Substitutions in a minibinder against MraZ

The target was the transcriptional regulator MraZ from Bdellovibrionales.

Target sequence: MFRGRFQQKSDSKGRVSLPPAYRQSFSEGQTSLVITNSQYQGKRCLDVYTLDQWEKLERRVAKMPALKTEVQAFQRFYLSGGQVINIDGNSRFLIPAALRKYADLGDELVLVGMGHKFEVWPQGVWDLLCDDLAGDFESILSSVAALEHGED

Starting binder sequence: SGMSQADASIKAIKELRKDPDLNAKFKAMVNSSKQELKRLKKKGLSNSDEFFDMFKGLMDFLMQEFDDKELDGQIDKVAAFVEAVIDAAHA

This is the structural model for those sequences.
Amino acid sequence: MFRGRFQQKSDSKGRVSLPPAYRQSFSEGQTSLVITNSQYQGKRCLDVYTLDQWEKLERRVAKMPALKTEVQAFQRFYLSGGQVINIDGNSRFLIPAALRKYADLGDELVLVGMGHKFEVWPQGVWDLLCDDLAGDFESILSSVAALEHGED
Amino acid sequence: SGMSQADASIKAIKELRKDPDLNAKFKAMVNSSKQELKRLKKKGLSNSDEFFDMFKGLMDFLMQEFDDKELDGQIDKVAAFVEAVIDAAHA
Repeated sequence: MFRGRFQQKSDSKGRVSLPPAYRQSFSEGQTSLVITNSQYQGKRCLDVYTLDQWEKLERRVAKMPALKTEVQAFQRFYLSGGQVINIDGNSRFLIPAALRKYADLGDELVLVGMGHKFEVWPQGVWDLLCDDLAGDFESILSSVAALEHGED
Repeated sequence: SGMSQADASIKAIKELRKDPDLNAKFKAMVNSSKQELKRLKKKGLSNSDEFFDMFKGLMDFLMQEFDDKELDGQIDKVAAFVEAVIDAAHA
């Protein structure tokens, strides 16, 4: 499982060191990742899977209701965007140039462990997302307090 | 098949809900989807962004909360449930 958030710096070619904590998510002998374009709340990021987890995702999506627009869009945008990349001998991976452009990646990145995958965010975008999430949590707490004093 | 798809989906959902562990996971999935859509609406996202985030979140939940044993034996029932969640989100 990919756990933890890690600030990383990419080199001029777009290579990023894999956090040592993330190596434990790989099956023995596995060096392949799959990287794709993604988004959350209209903010662009990249999602990264081990090859085993990516193939599991593909098999599960293949069983979803194929006529639903949501399934078709996910297949065309998310699944078709997947590119196999490998961890090199220095425990680094290369983010393809098209995906660096898609997510507007600079040289300062945050890797965000999500269990079965990790996300790659520009540092500045991640900081803004964290501020938004903190505000959402305060709104949720205020709604709970209102329910304690009323019917809603 | 040529049989009623709605009747097959209702049957699959009823069978799935008889297992207490699966029912608890599907209640959690419904609640997570409702809260996510409520948050996304407050942010003024386009409908396509809202539904992409929702469906990716459903797939993330399936990847995180089900092992291969649990899911492989129940995948048709899970698919029927996911379809019902998608339909409810459009209602």

All structures and outcomes described here were computed, and no statement about binding rests on an experiment.

Step 1. Changing lysine 43 to arginine, in the binder's second helix, left predicted binding about the same. The lysine had rested against target Gln41 and formed a salt bridge with Asp136. The arginine hydrogen-bonded to Gln41 and paired with Asp132 instead, close to the like charge of the target's own Lys43. Binder Arg39 also lost its bridge to Asp136, and binder Met59 its contact with target Phe74. The rearrangement brought no net gain, and the starting design remained the baseline.

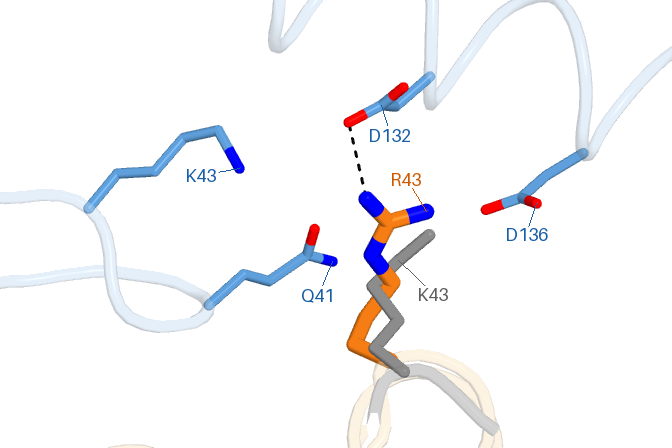
Binder lysine 43 (gray, the old side chain) to arginine (orange, the new one), with target Gln41, Lys43, Asp132 and Asp136 in blue. The close-ups each come from a single predicted structure, whose polar contacts are dashed; the discussion ignores those that don't recur across predictions.

Step 2. Glutamate 36 to tyrosine, in the same helix, came out level with the baseline. The glutamate had only grazed target Tyr40, whereas the new ring packed against it. Meanwhile, binder Arg39 lost its links to target Tyr40 and Asp136, and Met59 again left target Phe74. These changes may have offset one another, and the tyrosine was not kept.

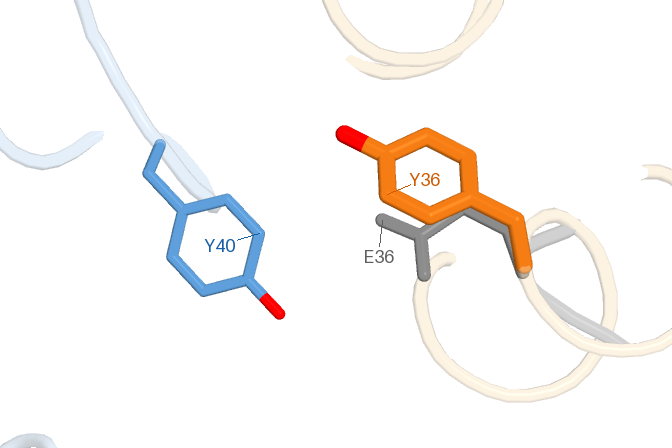
Binder glutamate 36 to tyrosine, with target Tyr40.

Step 3. Phenylalanine 55 to arginine, in the third helix, was predicted to weaken binding greatly. The phenyl ring had sat among target Met64, Val71, Phe74 and Glu70, a largely nonpolar patch. Arginine retained only Glu70 and Phe74 and formed no salt bridge with the glutamate. Along the helix, binder Phe52, Met59 and Met63 lost contact with target Tyr78, Val61 and Gln53, respectively. A flexible, charged side chain probably fitted this patch poorly and unsettled its neighbours, so the phenylalanine stayed.

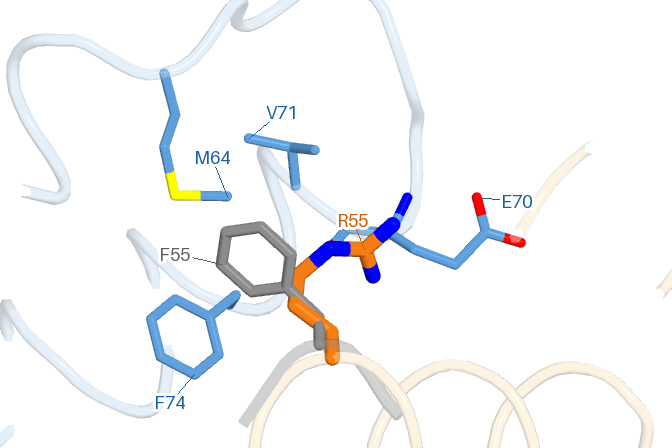
Binder phenylalanine 55 to arginine, with target Met64, Glu70, Val71 and Phe74.

Step 4. Replacing leucine 40 with phenylalanine, in the second helix, made no appreciable difference to the prediction. Both side chains lay against target Gln41, so the larger ring found no new partner. Binder Arg39 gained packing against target Asp136, while binder Lys56 lost its salt bridge to Asp47 and Met59 its contact with Phe74. The baseline was unchanged.

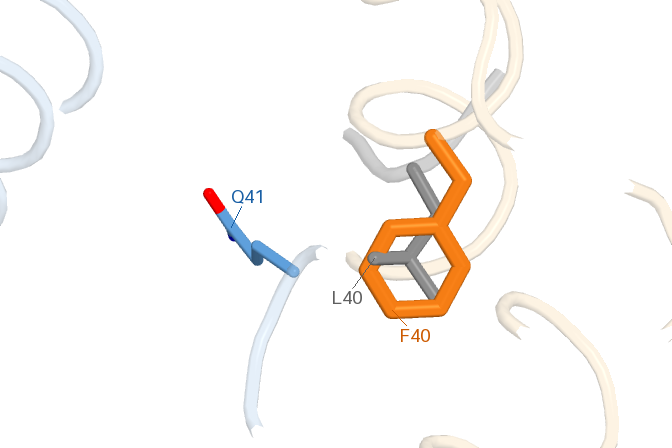
Binder leucine 40 to phenylalanine, with target Gln41.

Step 5. With aspartate 49 changed to alanine, early in the third helix, predicted binding held steady. The aspartate had hydrogen-bonded to target Gln39, which the short methyl group scarcely reached. The bond thus appeared dispensable, perhaps because water can satisfy such polar groups about as well. The contact between binder Met59 and target Phe74 also disappeared again without evident cost. The alanine was not adopted.

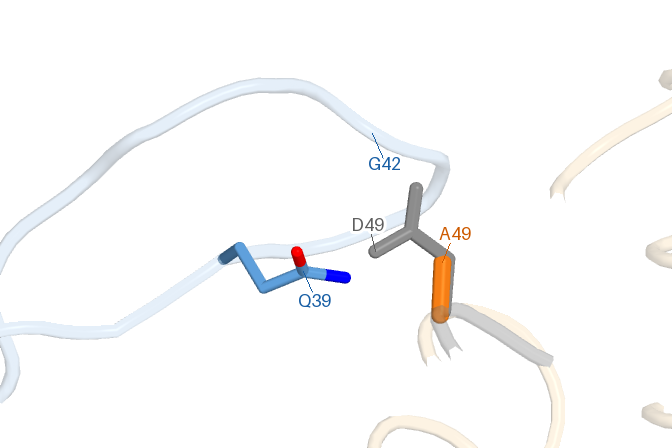
Binder aspartate 49 to alanine, with target Gln39 and Gly42.

Step 6. Lysine 43 to alanine came out neither ahead nor behind. Truncating the side chain removed both its packing against target Gln41 and its salt bridge with Asp136, leaving no stable contact. Together with step 1, this suggested that the position contributed little, whether it carried a positive charge or not. Lysine remained in the baseline.

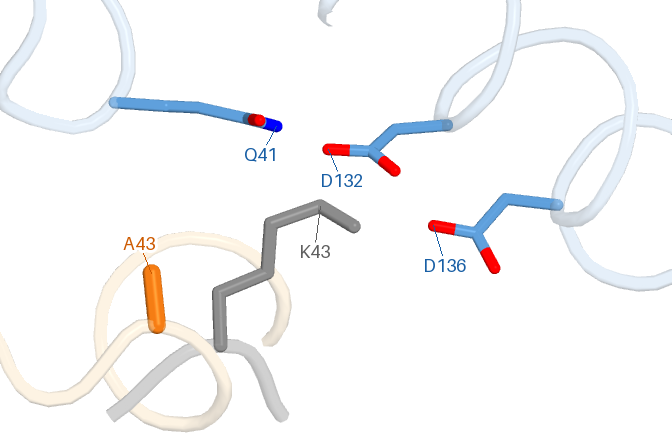
Binder lysine 43 to alanine, with target Gln41, Asp132 and Asp136.

Step 7. Shortening glutamate 83 to aspartate, in the fifth helix, had no clear effect on predicted binding. The glutamate had packed against Pro65 and Lys68 in a target loop and formed a salt bridge with that lysine. Aspartate gave up the packing against Lys68 but preserved the bridge and the proline contact. Either acid seemed to serve, and the glutamate was retained.

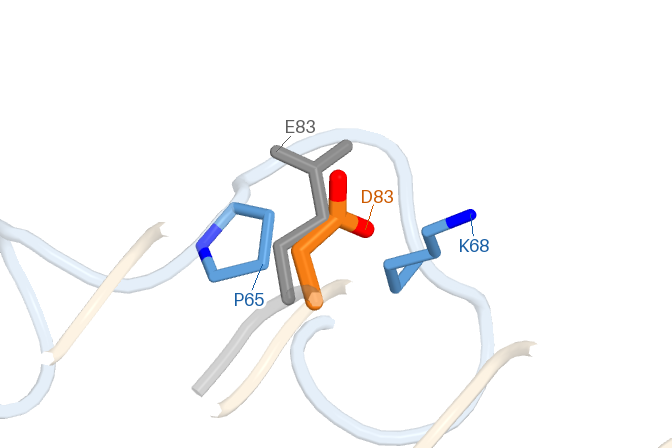
Binder glutamate 83 to aspartate, with target Pro65 and Lys68.

Step 8. Phenylalanine 55 to histidine came out behind in the prediction. The smaller, more polar ring still met target Val71 and Phe74 but no longer Met64 or Glu70. Binder Phe52 and Lys56 both lost target Tyr78, and Met59 lost Met64. New contacts, including a salt bridge from binder Lys56 to target Glu119, did not compensate. A ring alone was apparently insufficient without the size and nonpolar surface of phenylalanine, and the substitution was discarded.

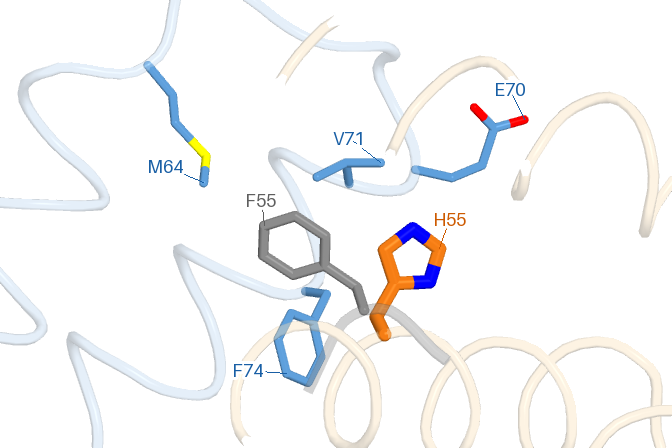
Binder phenylalanine 55 to histidine, with target Met64, Glu70, Val71 and Phe74.

Step 9. The prediction was essentially unmoved by leucine 45 to isoleucine, in the loop between the second and third helices. Isoleucine leaned on target Gln41 as leucine had, consistent with their equal size and similar chemistry. Binder Glu36 and Arg39 picked up packing against target Tyr40 and Asp136, respectively, to no evident benefit. The baseline stood.

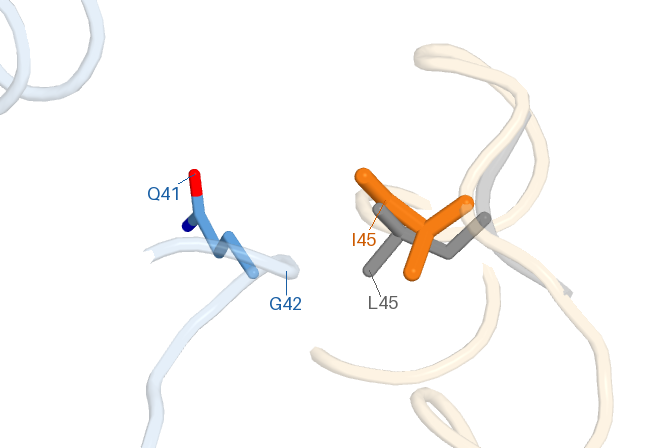
Binder leucine 45 to isoleucine, with target Gln41 and Gly42.

Step 10. Arginine 39 to glutamate, a charge reversal in the second helix, left the design on a par with the baseline. The arginine's hydrogen bond to target Tyr40 and salt bridge with Asp136 gave way to a like charge near that aspartate, and binder Met59 once more left target Phe74. Tolerance of this normally unfavorable pairing implied that the interface depended little on this position. The glutamate was not carried forward.

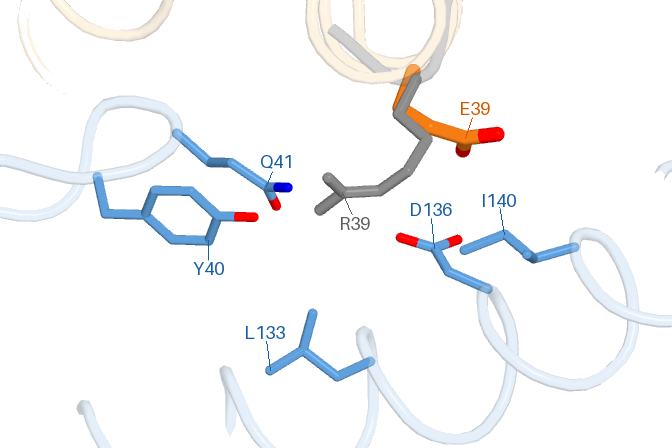
Binder arginine 39 to glutamate, with target Tyr40, Gln41, Leu133, Asp136 and Ile140.

Step 11. Lengthening aspartate 87 to glutamate, in the fifth helix, produced no real change in predicted binding. The salt bridge with target Lys68 persisted, and the longer side chain also packed against that lysine. As at position 83, the length of the acid seemed unimportant while the charge pair survived. Aspartate was kept.

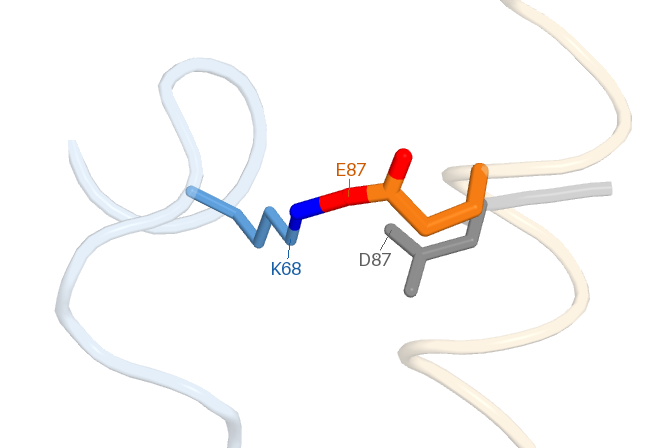
Binder aspartate 87 to glutamate, with target Lys68.

Step 12. Phenylalanine 55 to lysine was predicted to weaken binding. The lysine made none of the ring's contacts with target Met64, Glu70, Val71 and Phe74, and instead hydrogen-bonded to the backbone of Thr69. Binder Phe51 lost target Glu70, Met59 lost Met64, and Asp68 lost its bridge to target Lys56. Gains such as a salt bridge from binder Asp72 to target Lys63 fell short. As with arginine and histidine, poorer filling of the nonpolar patch was the likely cause, and the baseline kept its phenylalanine.

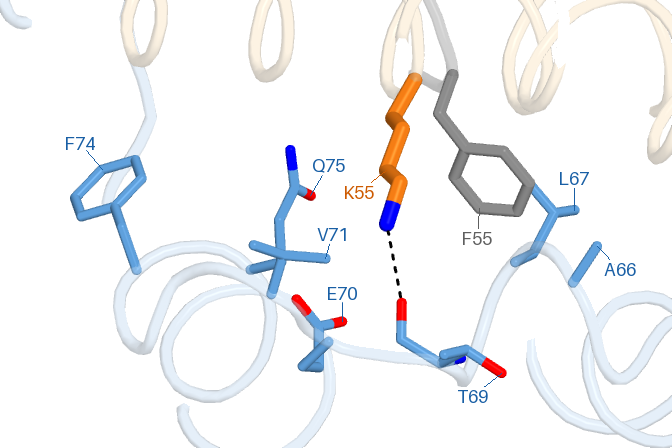
Binder phenylalanine 55 to lysine, with target Ala66, Leu67, Thr69, Glu70, Val71, Phe74 and Gln75.

Step 13. Leucine 45 to serine came out ahead in the prediction and became the new baseline. Unlike leucine or isoleucine, serine made no lasting contact with the target. Binder Lys43 also left target Gln41, and Arg39 lost Tyr40 and Asp136, while binder Asp49 gained packing against target Gln39. These mostly lost contacts did not readily explain the gain. A small polar residue may have suited the loop better than either bulky hydrophobic one.

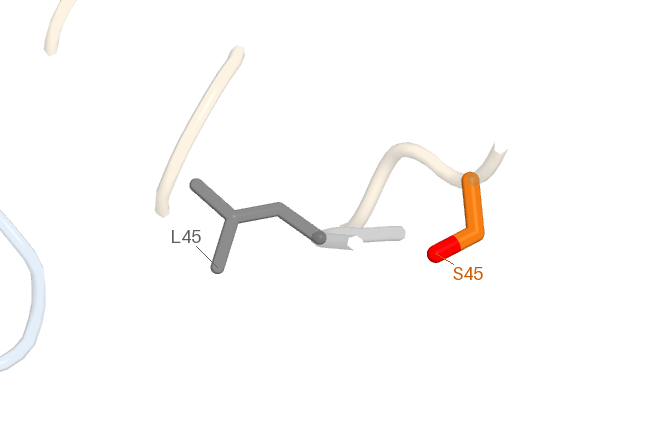
Binder leucine 45 to serine, with the old binder laid onto the new pose and no target residue near enough to draw.

Step 14. Methionine 29 to phenylalanine, made in the second helix of the Ser45 design, was predicted to strengthen binding further. Neither side chain made a stable contact with the target, so the contacts offered no explanation. The rigid ring might have improved packing within the binder, although this was conjecture. The baseline now carried both Phe29 and Ser45.

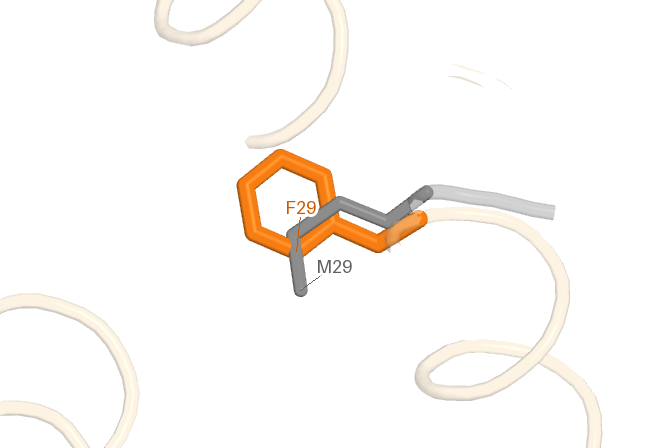
Binder methionine 29 to phenylalanine, with no target residue near enough to draw.

Step 15. Histidine 90 to asparagine, at the end of the fifth helix, fell behind that baseline in the prediction. Histidine had both hydrogen-bonded to target Glu70 and packed against it, whereas asparagine kept only the hydrogen bond. The binder also shifted on the target: its Ala79 lost Met64, its Val82 gained Pro65, and its Lys56 regained the bridge to Asp47. The ring may therefore have helped to seat this helix, and histidine was retained.

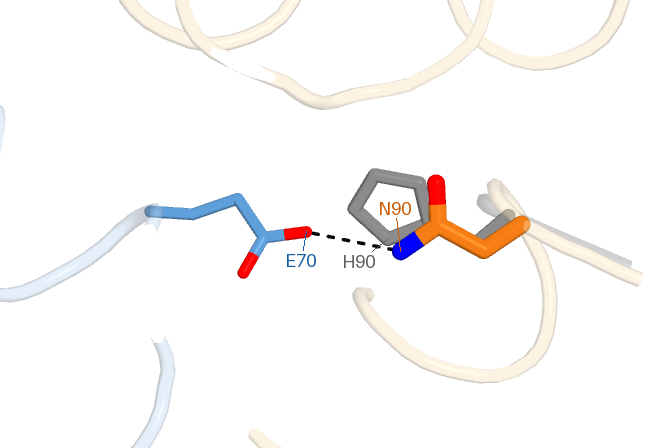
Binder histidine 90 to asparagine, with target Glu70.

The best design was that of step 14, which combined leucine 45 to serine with methionine 29 to phenylalanine. It came out far ahead of the starting design in the prediction, and its interface was modelled with confidence.

Final binder sequence: SGMSQADASIKAIKELRKDPDLNAKFKAFVNSSKQELKRLKKKGSSNSDEFFDMFKGLMDFLMQEFDDKELDGQIDKVAAFVEAVIDAAHA

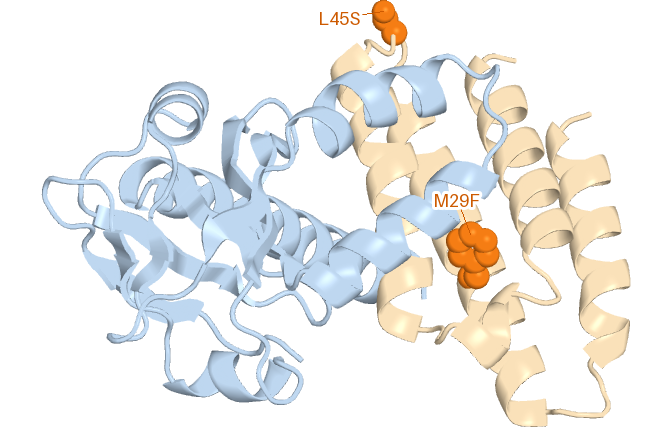
The final complex, with the target in pale blue, the binder in pale orange and the side chains that differ from the start as orange spheres.

Overall, the predictions favored an interface carried by the binder's third and fifth helices. The clearest preference was for a large nonpolar ring at position 55, set against target Met64, Glu70, Val71 and Phe74. Around it, binder Phe52 covered target Phe74, Phe77 and Tyr78, while Met59, Met63, Ile75, Ala79 and Val82 extended the packing along the target stretch from Gln53 to Met64. Binder Asp53 and Lys56 hydrogen-bonded around target Gln39, and Asp60 and Asp68 paired with target Lys117 and with Arg59 and Arg60, respectively. These supporting positions were not varied, so their roles were inferred from the model alone.

In the fifth helix, the predictions accepted either acid at 83 or 87 opposite target Lys68, and preferred histidine to asparagine at 90 against Glu70. Away from direct contact, they favored serine at 45 and phenylalanine at 29. Reworking contacts from positions 36, 39, 40, 43 and 49 offered no predicted gain. The changes to avoid, by these predictions, were a positively charged or polar side chain at 55 and loss of the ring at 90.